The target is an HxlR-type helix-turn-helix domain-containing protein from Bacteroidota, and the sequence used may represent just one domain of it.

Target sequence: MDVTVVDPQAASVAAAIQNILTVSKRGPRLCPVRDVLDRVGDKWSLLAILHLGSAEAVRFNELRKQIDGISQRMLTVTLRSLEADGLVTRTAYAEVPPRVEYRLTALGQSLLGAVIALGNWATAHAPAIAQARQAFAG

Its binding site was mostly helical, with a hydrophobic surface bordered by polar and charged residues. The starting design was an 81-residue minibinder that approached this site with three helices.

Starting binder: SNLLADWDSLSEPQRRAVLRKFIIVFEKVSKEIEKEIRKALKEEGVDDDDDLDEKVDKEVNKYGMLAVLAAAGAEFAAQNQ

Computed backbone of the complex, before any changes:
């Protein structure tokens, strides 16, 4: 067999995998797939997304009270990150005092669907994974 | 069929109701995992409360989320029999 023949689809897949891997340890702008995975792995981001998805719009202090244990600084950083990723939108109303509300974008709502699907998969297969780990460890 | 697998078919009010139940279970399981991590870190000699809180938060955030998602999903599925 001639080993110089490369399947074009295999080369395309390899390039996609390498792109993902080079989005390594720096900045969310390098790979959108990595950024999404980081969000669902981050406790505060996931809780913010879940709480925002359960309501139409939520004010900052209300959301902070709903997320047990989050500091004001951490929620600020979390919301700014989600806004930068296009998952959350911030609306400021000209009132006295000013009213600011947060809500999920359509993209954020779509991400919630993926999160629920991942939870369902994990739930369905957790016993099988546990059994496989036990068998492997002997 | 599996009701959780029908997310895309749910109306917006139905999605909100599912999420509210899911959040309750998620937070309960997350606190239980946090408690166990805190206990393990204390056994390793971490006694400063501020240092302990920071390390617990870091561990829960990195590795507990998948287990918490699995536990929350399992609890939710059992309630929908």
């Amino acid at each position: 067999m001639d080993v110089t023949v490369v399947d074009p689809q295999a080369a395309s897949v390899a390039a996609a995998i390498q792109n993902i891997l080079t989005v390594s340890k720096r900045g969310p702008r390098l790979c959108p797939v990595r950024d999404v995975l980081d969000r669902v792995g981050d406790k505060w981001s996931l809780l913010a997304i879940l709480h925002l998805g359960s309501a139409e719009a939520v004010r900052f202090n209300e959301l902070r009270k709903q997320i047990d244990g989050i500091s004001q600084r951490m929620l600020t950083v979390t919301l700014r990150s989600l806004e930068a990723d296009g998952l959350v939108t911030r609306t400021a109303y000209a009132e006295v005092p000013p009213r600011v509300e947060y809500r999920l974008t359509a993209l954020g709502q779509s991400l919630l669907g993926a999160v629920i699907a991942l939870g369902n998969w994990a739930t369905a297969h957790a016993p099988a994974i546990a059994q496989a780990r036990q068998a492997f460890a002997g | 069929s599996n009701l959780l697998a029908d997310w895309d078919s749910l109306s917006e009010p139905q999605r909100r109701a599912v999420l509210r139940k899911f959040i309750i279970v998620f937070e309960k399981v997350s606190k239980e995992i946090e408690k166990e991590i805190r206990k393990a870190l204390k056994e390793e000699g971490v006694d400063d409360d501020d240092d302990l809180d920071e390390k617990v938060d870091k561990e829960v955030n990195k590795y507990g989320m998948l287990a918490v998602l699995a536990a929350a999903g399992a609890e939710f599925a059992a309630q929908n029999q």

The site included the target's Leu46, Leu47, Leu50, Leu112 and Ile116, with Asp42, Lys43, His51 and Asp68 among their polar neighbors. All structures and effects described here are a structural model's predictions, unverified by experiment. Each mutant was compared with its parent, the best design up to that point. Mutations always refer to the binder.

## Glu12His and Val60Ala

Taken together, Glu12His and Val60Ala appeared to disfavor predicted binding. Position 12, in helix 2, had no stable contact before or after. In helix 3, Val60 had grazed the target's Lys43, which the shorter alanine did not reach. Elsewhere, the binder lost contacts with target Glu56 and Ala122 and a hydrogen bond to the Ser54 backbone. These losses may explain the decline, but neither mutation could be singled out. The parent was kept.

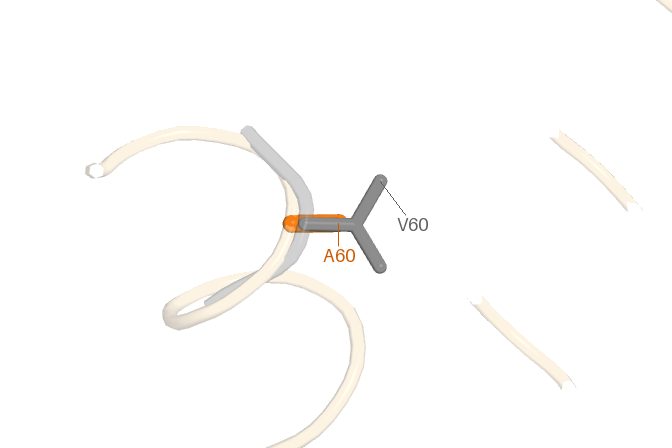
Val60Ala, with the old binder overlaid on the new pose, the old side chain gray and the new one orange; target residues, otherwise blue, are too distant to be drawn. Here and below, any dashes link polar atoms that lie close in one sampled model; the discussion ignores those that don't recur across predictions.

## Leu19Glu

Adding Leu19Glu to the binder was expected to make binding weaker. Leu19, in helix 2, had nestled against the target's Gly53, Ser54 and Leu112. The mutant could not be placed reliably, so its contacts were uncertain. Burying a carboxylate in this largely nonpolar spot was probably costly. The mutation was dropped.

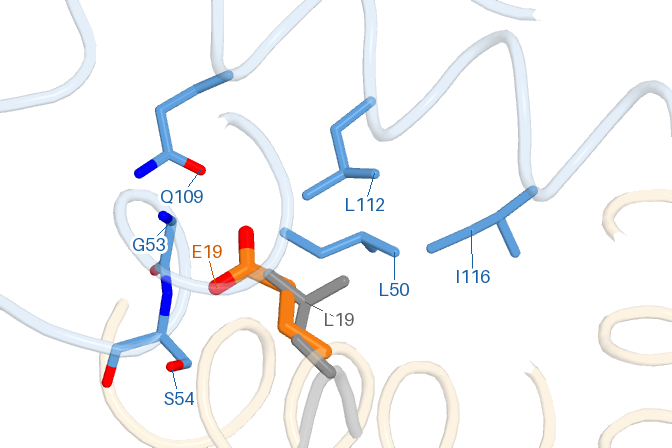
Leu19Glu with target Leu50, Gly53, Ser54, Leu112 and Ile116.

## Leu69Val and Ala74Gly

In the Leu69Val and Ala74Gly mutant, the modelled bond with the target was about as strong as in the parent. Both side chains in helix 3 became smaller. Position 69 left target Leu46 and only brushed Gly119, while position 74 lost its light touch on Thr123. A new hydrogen bond from the binder's Gly73 backbone to that threonine may have compensated. The parent stayed.

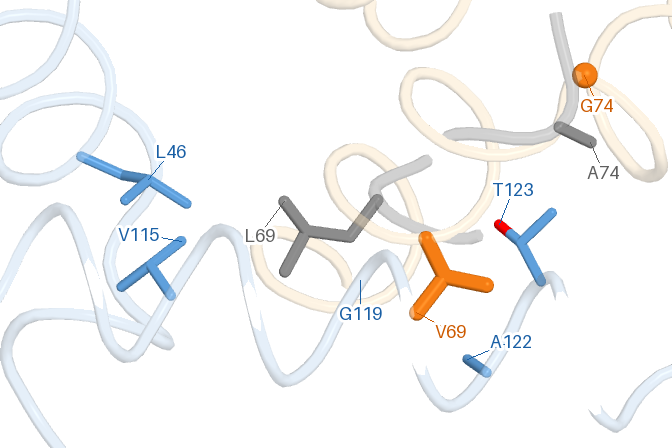
Leu69Val and Ala74Gly with target Leu46, Gly119, Ala122 and Thr123.

## Gly73Thr

Gly73Thr in the binder strengthened predicted binding to the target. Gly73, in helix 3, had only skimmed target Thr123, whereas threonine rested against target Gly119. A glycine on a helix face leaves room for a partner's side chain, and filling that room plausibly outweighed the lost contact between binder Ala70 and target Ala122. This mutant became the parent.

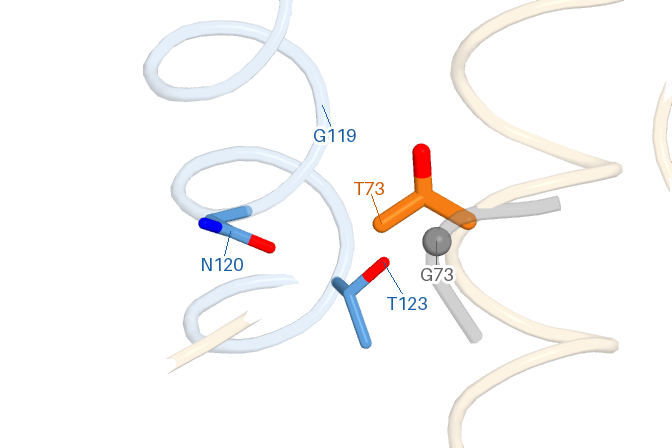
Gly73Thr with target Gly119, Asn120 and Thr123.

## Ser9Ala and Ile24Pro

With Ser9Ala and Ile24Pro, the computed interaction with the target was roughly preserved. Neither position, in helices 1 and 2 respectively, made a lasting contact before or after, although binder Leu19 slipped off target Leu112. Proline usually disrupts a helix, so this tolerance deserved caution. Neither mutation was retained.

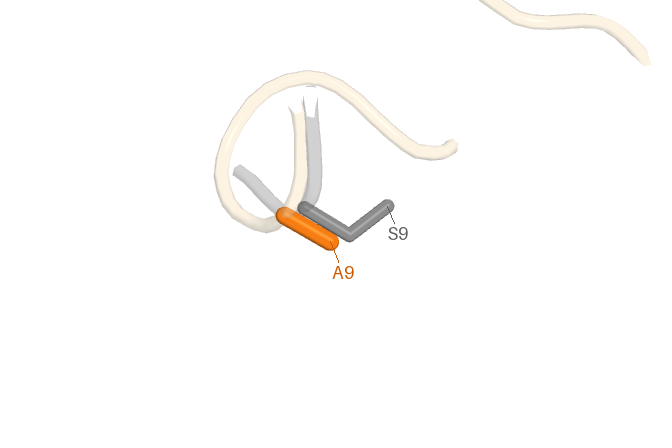
Ser9Ala, with no target residue near enough to be drawn.

## Phe22Asp

After Phe22Asp, the predicted affinity for the target was much lower. Phe22, in helix 2, had only grazed target Leu50, and aspartate only grazed Ile116. The interface rearranged, however. Despite some new contacts, binder Leu4 lost both its packing against target Ile116 and its backbone hydrogen bond to Asn120. The ring may have supported the surrounding hydrophobic side chains, a role that a small charged residue could not fill. The parent was kept.

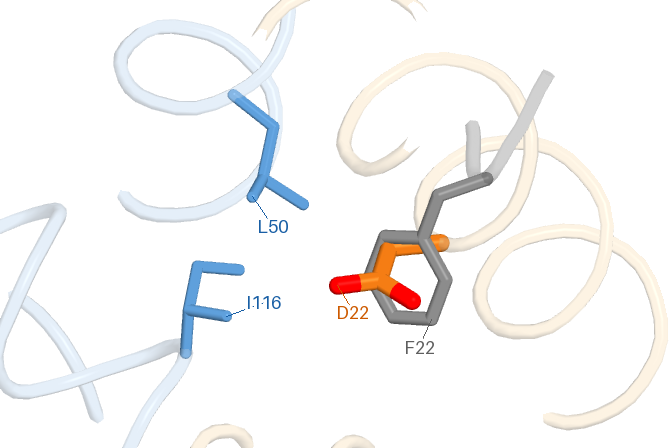
Phe22Asp with target Leu50 and Ile116.

## Lys31Gln and Thr73His

Taken as a pair, Lys31Gln and Thr73His appeared to work against predicted binding. Neutral glutamine in helix 2 gave up the lysine's salt bridge with target Asp68. Histidine reached further than threonine, touching target Ile116, Gly119 and Asn120 and hydrogen bonding to the Ile116 backbone, but binder Ala74 lost its backbone hydrogen bond to target Thr123. Either loss could have outweighed the added contacts. Both mutations were discarded.

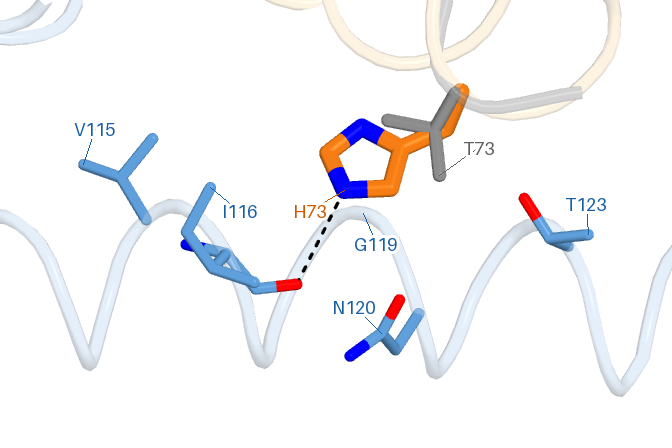
Thr73His with target Ile116, Gly119, Asn120 and Thr123.

## Ala17Lys and Ser30Leu

Adding Ala17Lys and Ser30Leu was expected to make binding much tighter. Both lay in helix 2, where neither original residue had a persistent target contact. Lys17 still had none, but Leu30 settled against target Leu47. Binder Leu19 also gained contact with target Leu50, and binder Leu69 with target Leu118. Extended hydrophobic packing was a plausible explanation, although neither mutation was tested alone. Both were carried into the new parent.

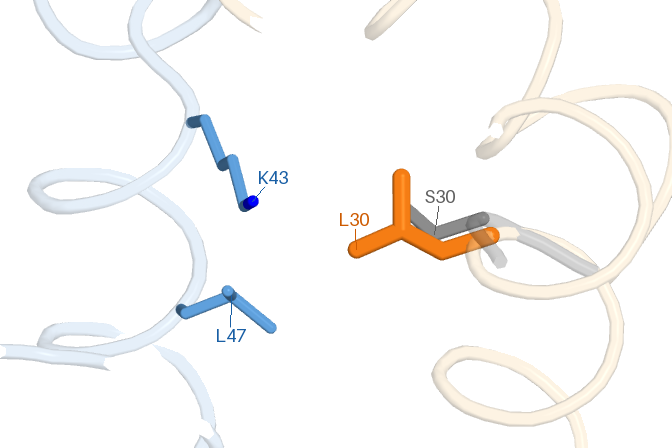
Ser30Leu with target Lys43 and Leu47.

## Ile23Met and Val60Arg

In the Ile23Met and Val60Arg mutant, the modelled bond with the target was far weaker than in the parent. Methionine in helix 2 kept the isoleucine's contacts with target Leu50 and His51. Arginine, replacing a valine that had skimmed target Gly41 and Lys43, pressed a positive charge against that lysine. The lysine lost its salt bridge with binder Asp57 and its backbone hydrogen bond with binder Asn61. Repulsion was a likely contributor, though methionine may also have fitted poorly. The parent stayed.

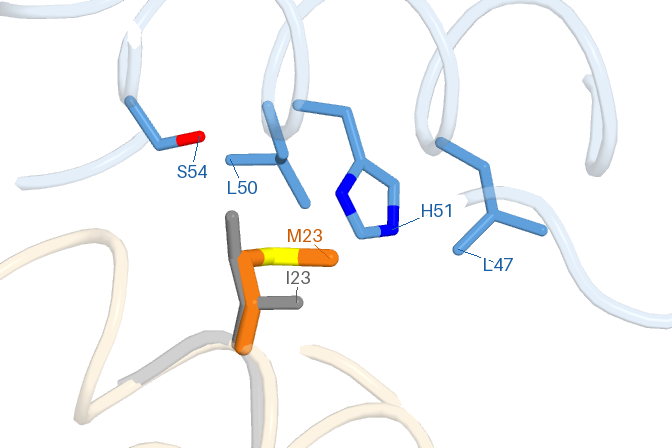
Ile23Met with target Leu47, Leu50, His51 and Ser54.

## Trp7Tyr and Asp51Glu

Trp7Tyr and Asp51Glu in the binder left predicted binding about as it was. In helix 1, the smaller ring kept target Gly113 and Ile116 but lost Leu112. Position 51, in helix 3, remained out of contact. Binder Leu19 and Leu69 lost target Leu50 and Leu118, respectively, while binder Phe22 gained target Leu50 and Ile116, perhaps balancing the losses. Neither mutation was adopted.

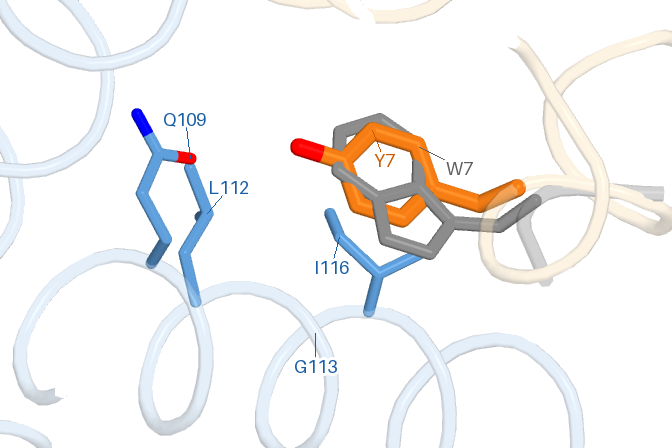
Trp7Tyr with target Leu112, Gly113 and Ile116.

## Glu34Asp and Val60Gln

With Glu34Asp and Val60Gln, the computed interaction with the target was weakened. Glu34, in helix 2, had formed a salt bridge with target Lys43, but aspartate, one methylene shorter, made no stable contact. Gln60 leaned against the same lysine and hydrogen bonded to it. That neutral bond may have been a poor exchange for an ion pair. The parent was retained.

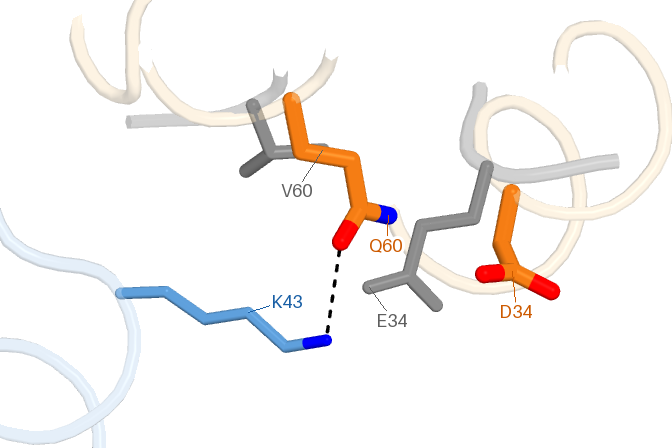
Val60Gln and Glu34Asp with target Lys43.

## Leu4Tyr and Ile23Leu

After Leu4Tyr and Ile23Leu, the predicted affinity was much lower. Tyr4, in helix 1, kept the contact with target Ile116 and the backbone hydrogen bond to Asn120, and added packing against that asparagine. Leu23 still met target Leu50 and His51. Binder Leu19 and Leu69 lost the same contacts as in the preceding Trp7Tyr mutant, which had tolerated this. The contacts therefore did not explain the drop. Both mutations were set aside.

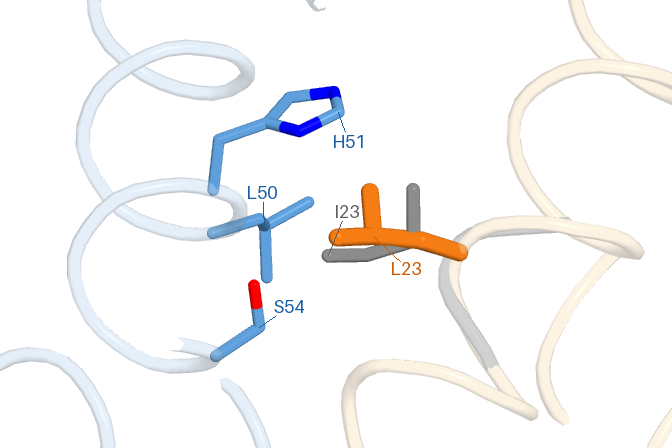
Ile23Leu with target Leu50, His51 and Ser54.

## Trp7Tyr and Met65Glu

Taken together, Trp7Tyr and Met65Glu appeared to strongly disfavor predicted binding. Tyr7 again lost target Leu112. Met65, in helix 3, had lain across target Gly41, Lys43 and Leu46, whereas glutamate met Gly41, Asp42 and Leu46. This placed a negative charge beside both an aspartate and a leucine. Because Trp7Tyr had been tolerated in another pairing, Met65Glu was the likelier cause. The parent was kept.

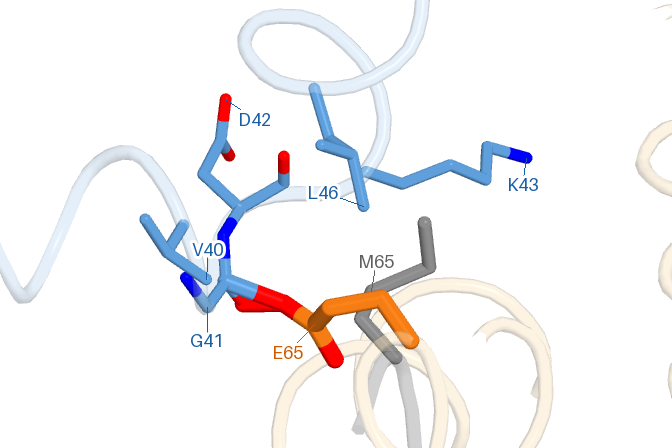
Met65Glu with target Gly41, Asp42, Lys43 and Leu46.

## Leu4Ile and Arg16Met

Adding Leu4Ile and Arg16Met was expected to loosen binding. Ile4 preserved the leucine's interactions with target Ile116 and Asn120. Met16, in helix 2, touched target Ser54, Ala55 and Glu56, just as arginine had. Unchanged contacts offered no explanation, although removing a positive charge near that glutamate may have mattered. Neither mutation was carried forward.

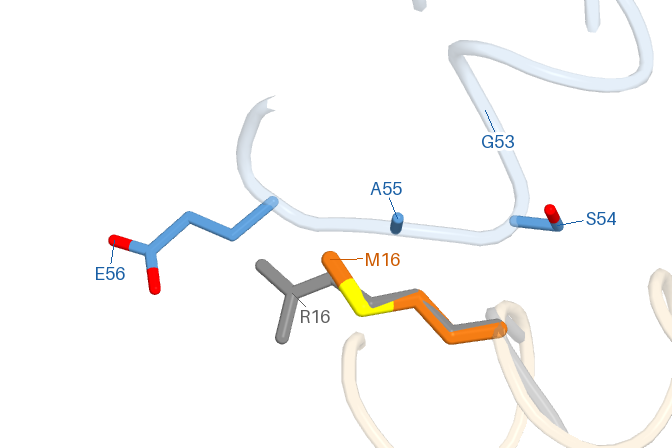
Arg16Met with target Ser54, Ala55 and Glu56.

## Leu4Phe and Ala74Ile

In the Leu4Phe and Ala74Ile mutant, the modelled bond with the target was far weaker than in the parent. Leu4 and Ala74 had made backbone hydrogen bonds to target Asn120 and Thr123, respectively. Bulkier side chains might have crowded that target helix, but the mutant's placement was too uncertain to tell. The parent stayed.

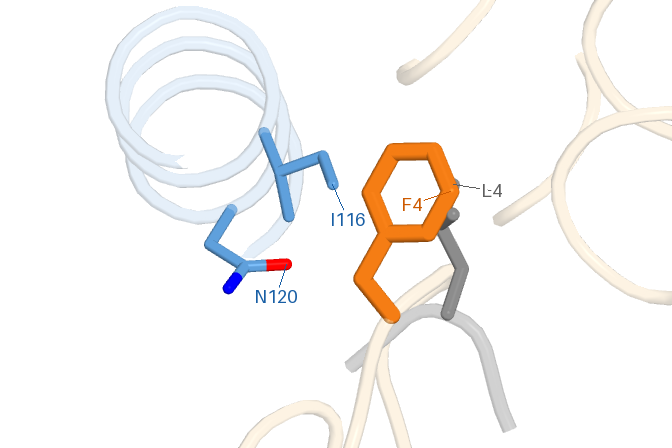
Leu4Phe with target Ile116 and Asn120.

## Asp57Glu

Asp57Glu in the binder left predicted binding essentially unchanged. The longer side chain in helix 3 exchanged a salt bridge with target Lys43 for a hydrogen bond to target Trp44. The trade seemed even, perhaps because binder Glu34 still paired with the lysine. The mutation was not adopted.

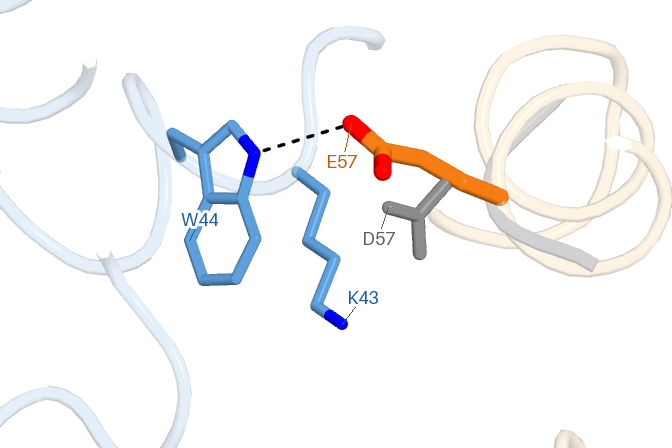
Asp57Glu with target Lys43 and Trp44.

## The best design and what the predictions favored

The best design carried Ala17Lys, Ser30Leu and Gly73Thr. It had a confidently modelled interface and was predicted to bind far better than the starting design.

Final binder: SNLLADWDSLSEPQRRKVLRKFIIVFEKVLKEIEKEIRKALKEEGVDDDDDLDEKVDKEVNKYGMLAVLAAATAEFAAQNQ

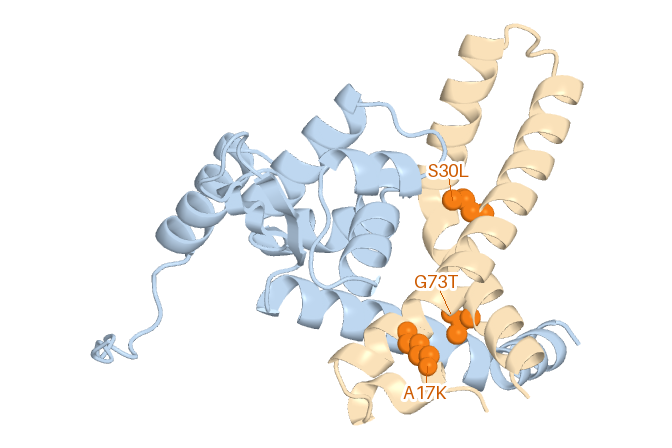
The final complex, with the target pale blue, the binder pale orange and the side chains that differ from the start as orange spheres.

The predictions favored a continuous hydrophobic face on helix 2, with binder Leu19, Ile23, Phe26 and Leu30 covering target Leu46, Leu47 and Leu50, and Phe22 apparently supporting them. Binder Met65 extended this face over target Leu46. The target helix running from Leu112 to Thr123 was matched by binder Leu4, an aromatic ring at position 7, Leu69, Thr73 and a small residue at position 74.

Around the rim, the predictions favored complementary polar groups. Binder Glu34 and an acid at position 57 served the region of target Lys43, whose backbone bonded to binder Asn61. Binder Lys31 paired with target Asp68, Glu27 with target His51, and Arg16 and Arg20 with the target's Ser54 to Glu56 stretch.

The clearest things to avoid were acids at binder positions 19 and 22. Paired mutations also argued, less directly, against an acid at 65, a positive charge at 60, and removing the salt bridges at 31 and 34. Every mutant that replaced Leu4, Ile23 or Val60 fared worse, always alongside a second mutation, so keeping those residues was the cautious choice.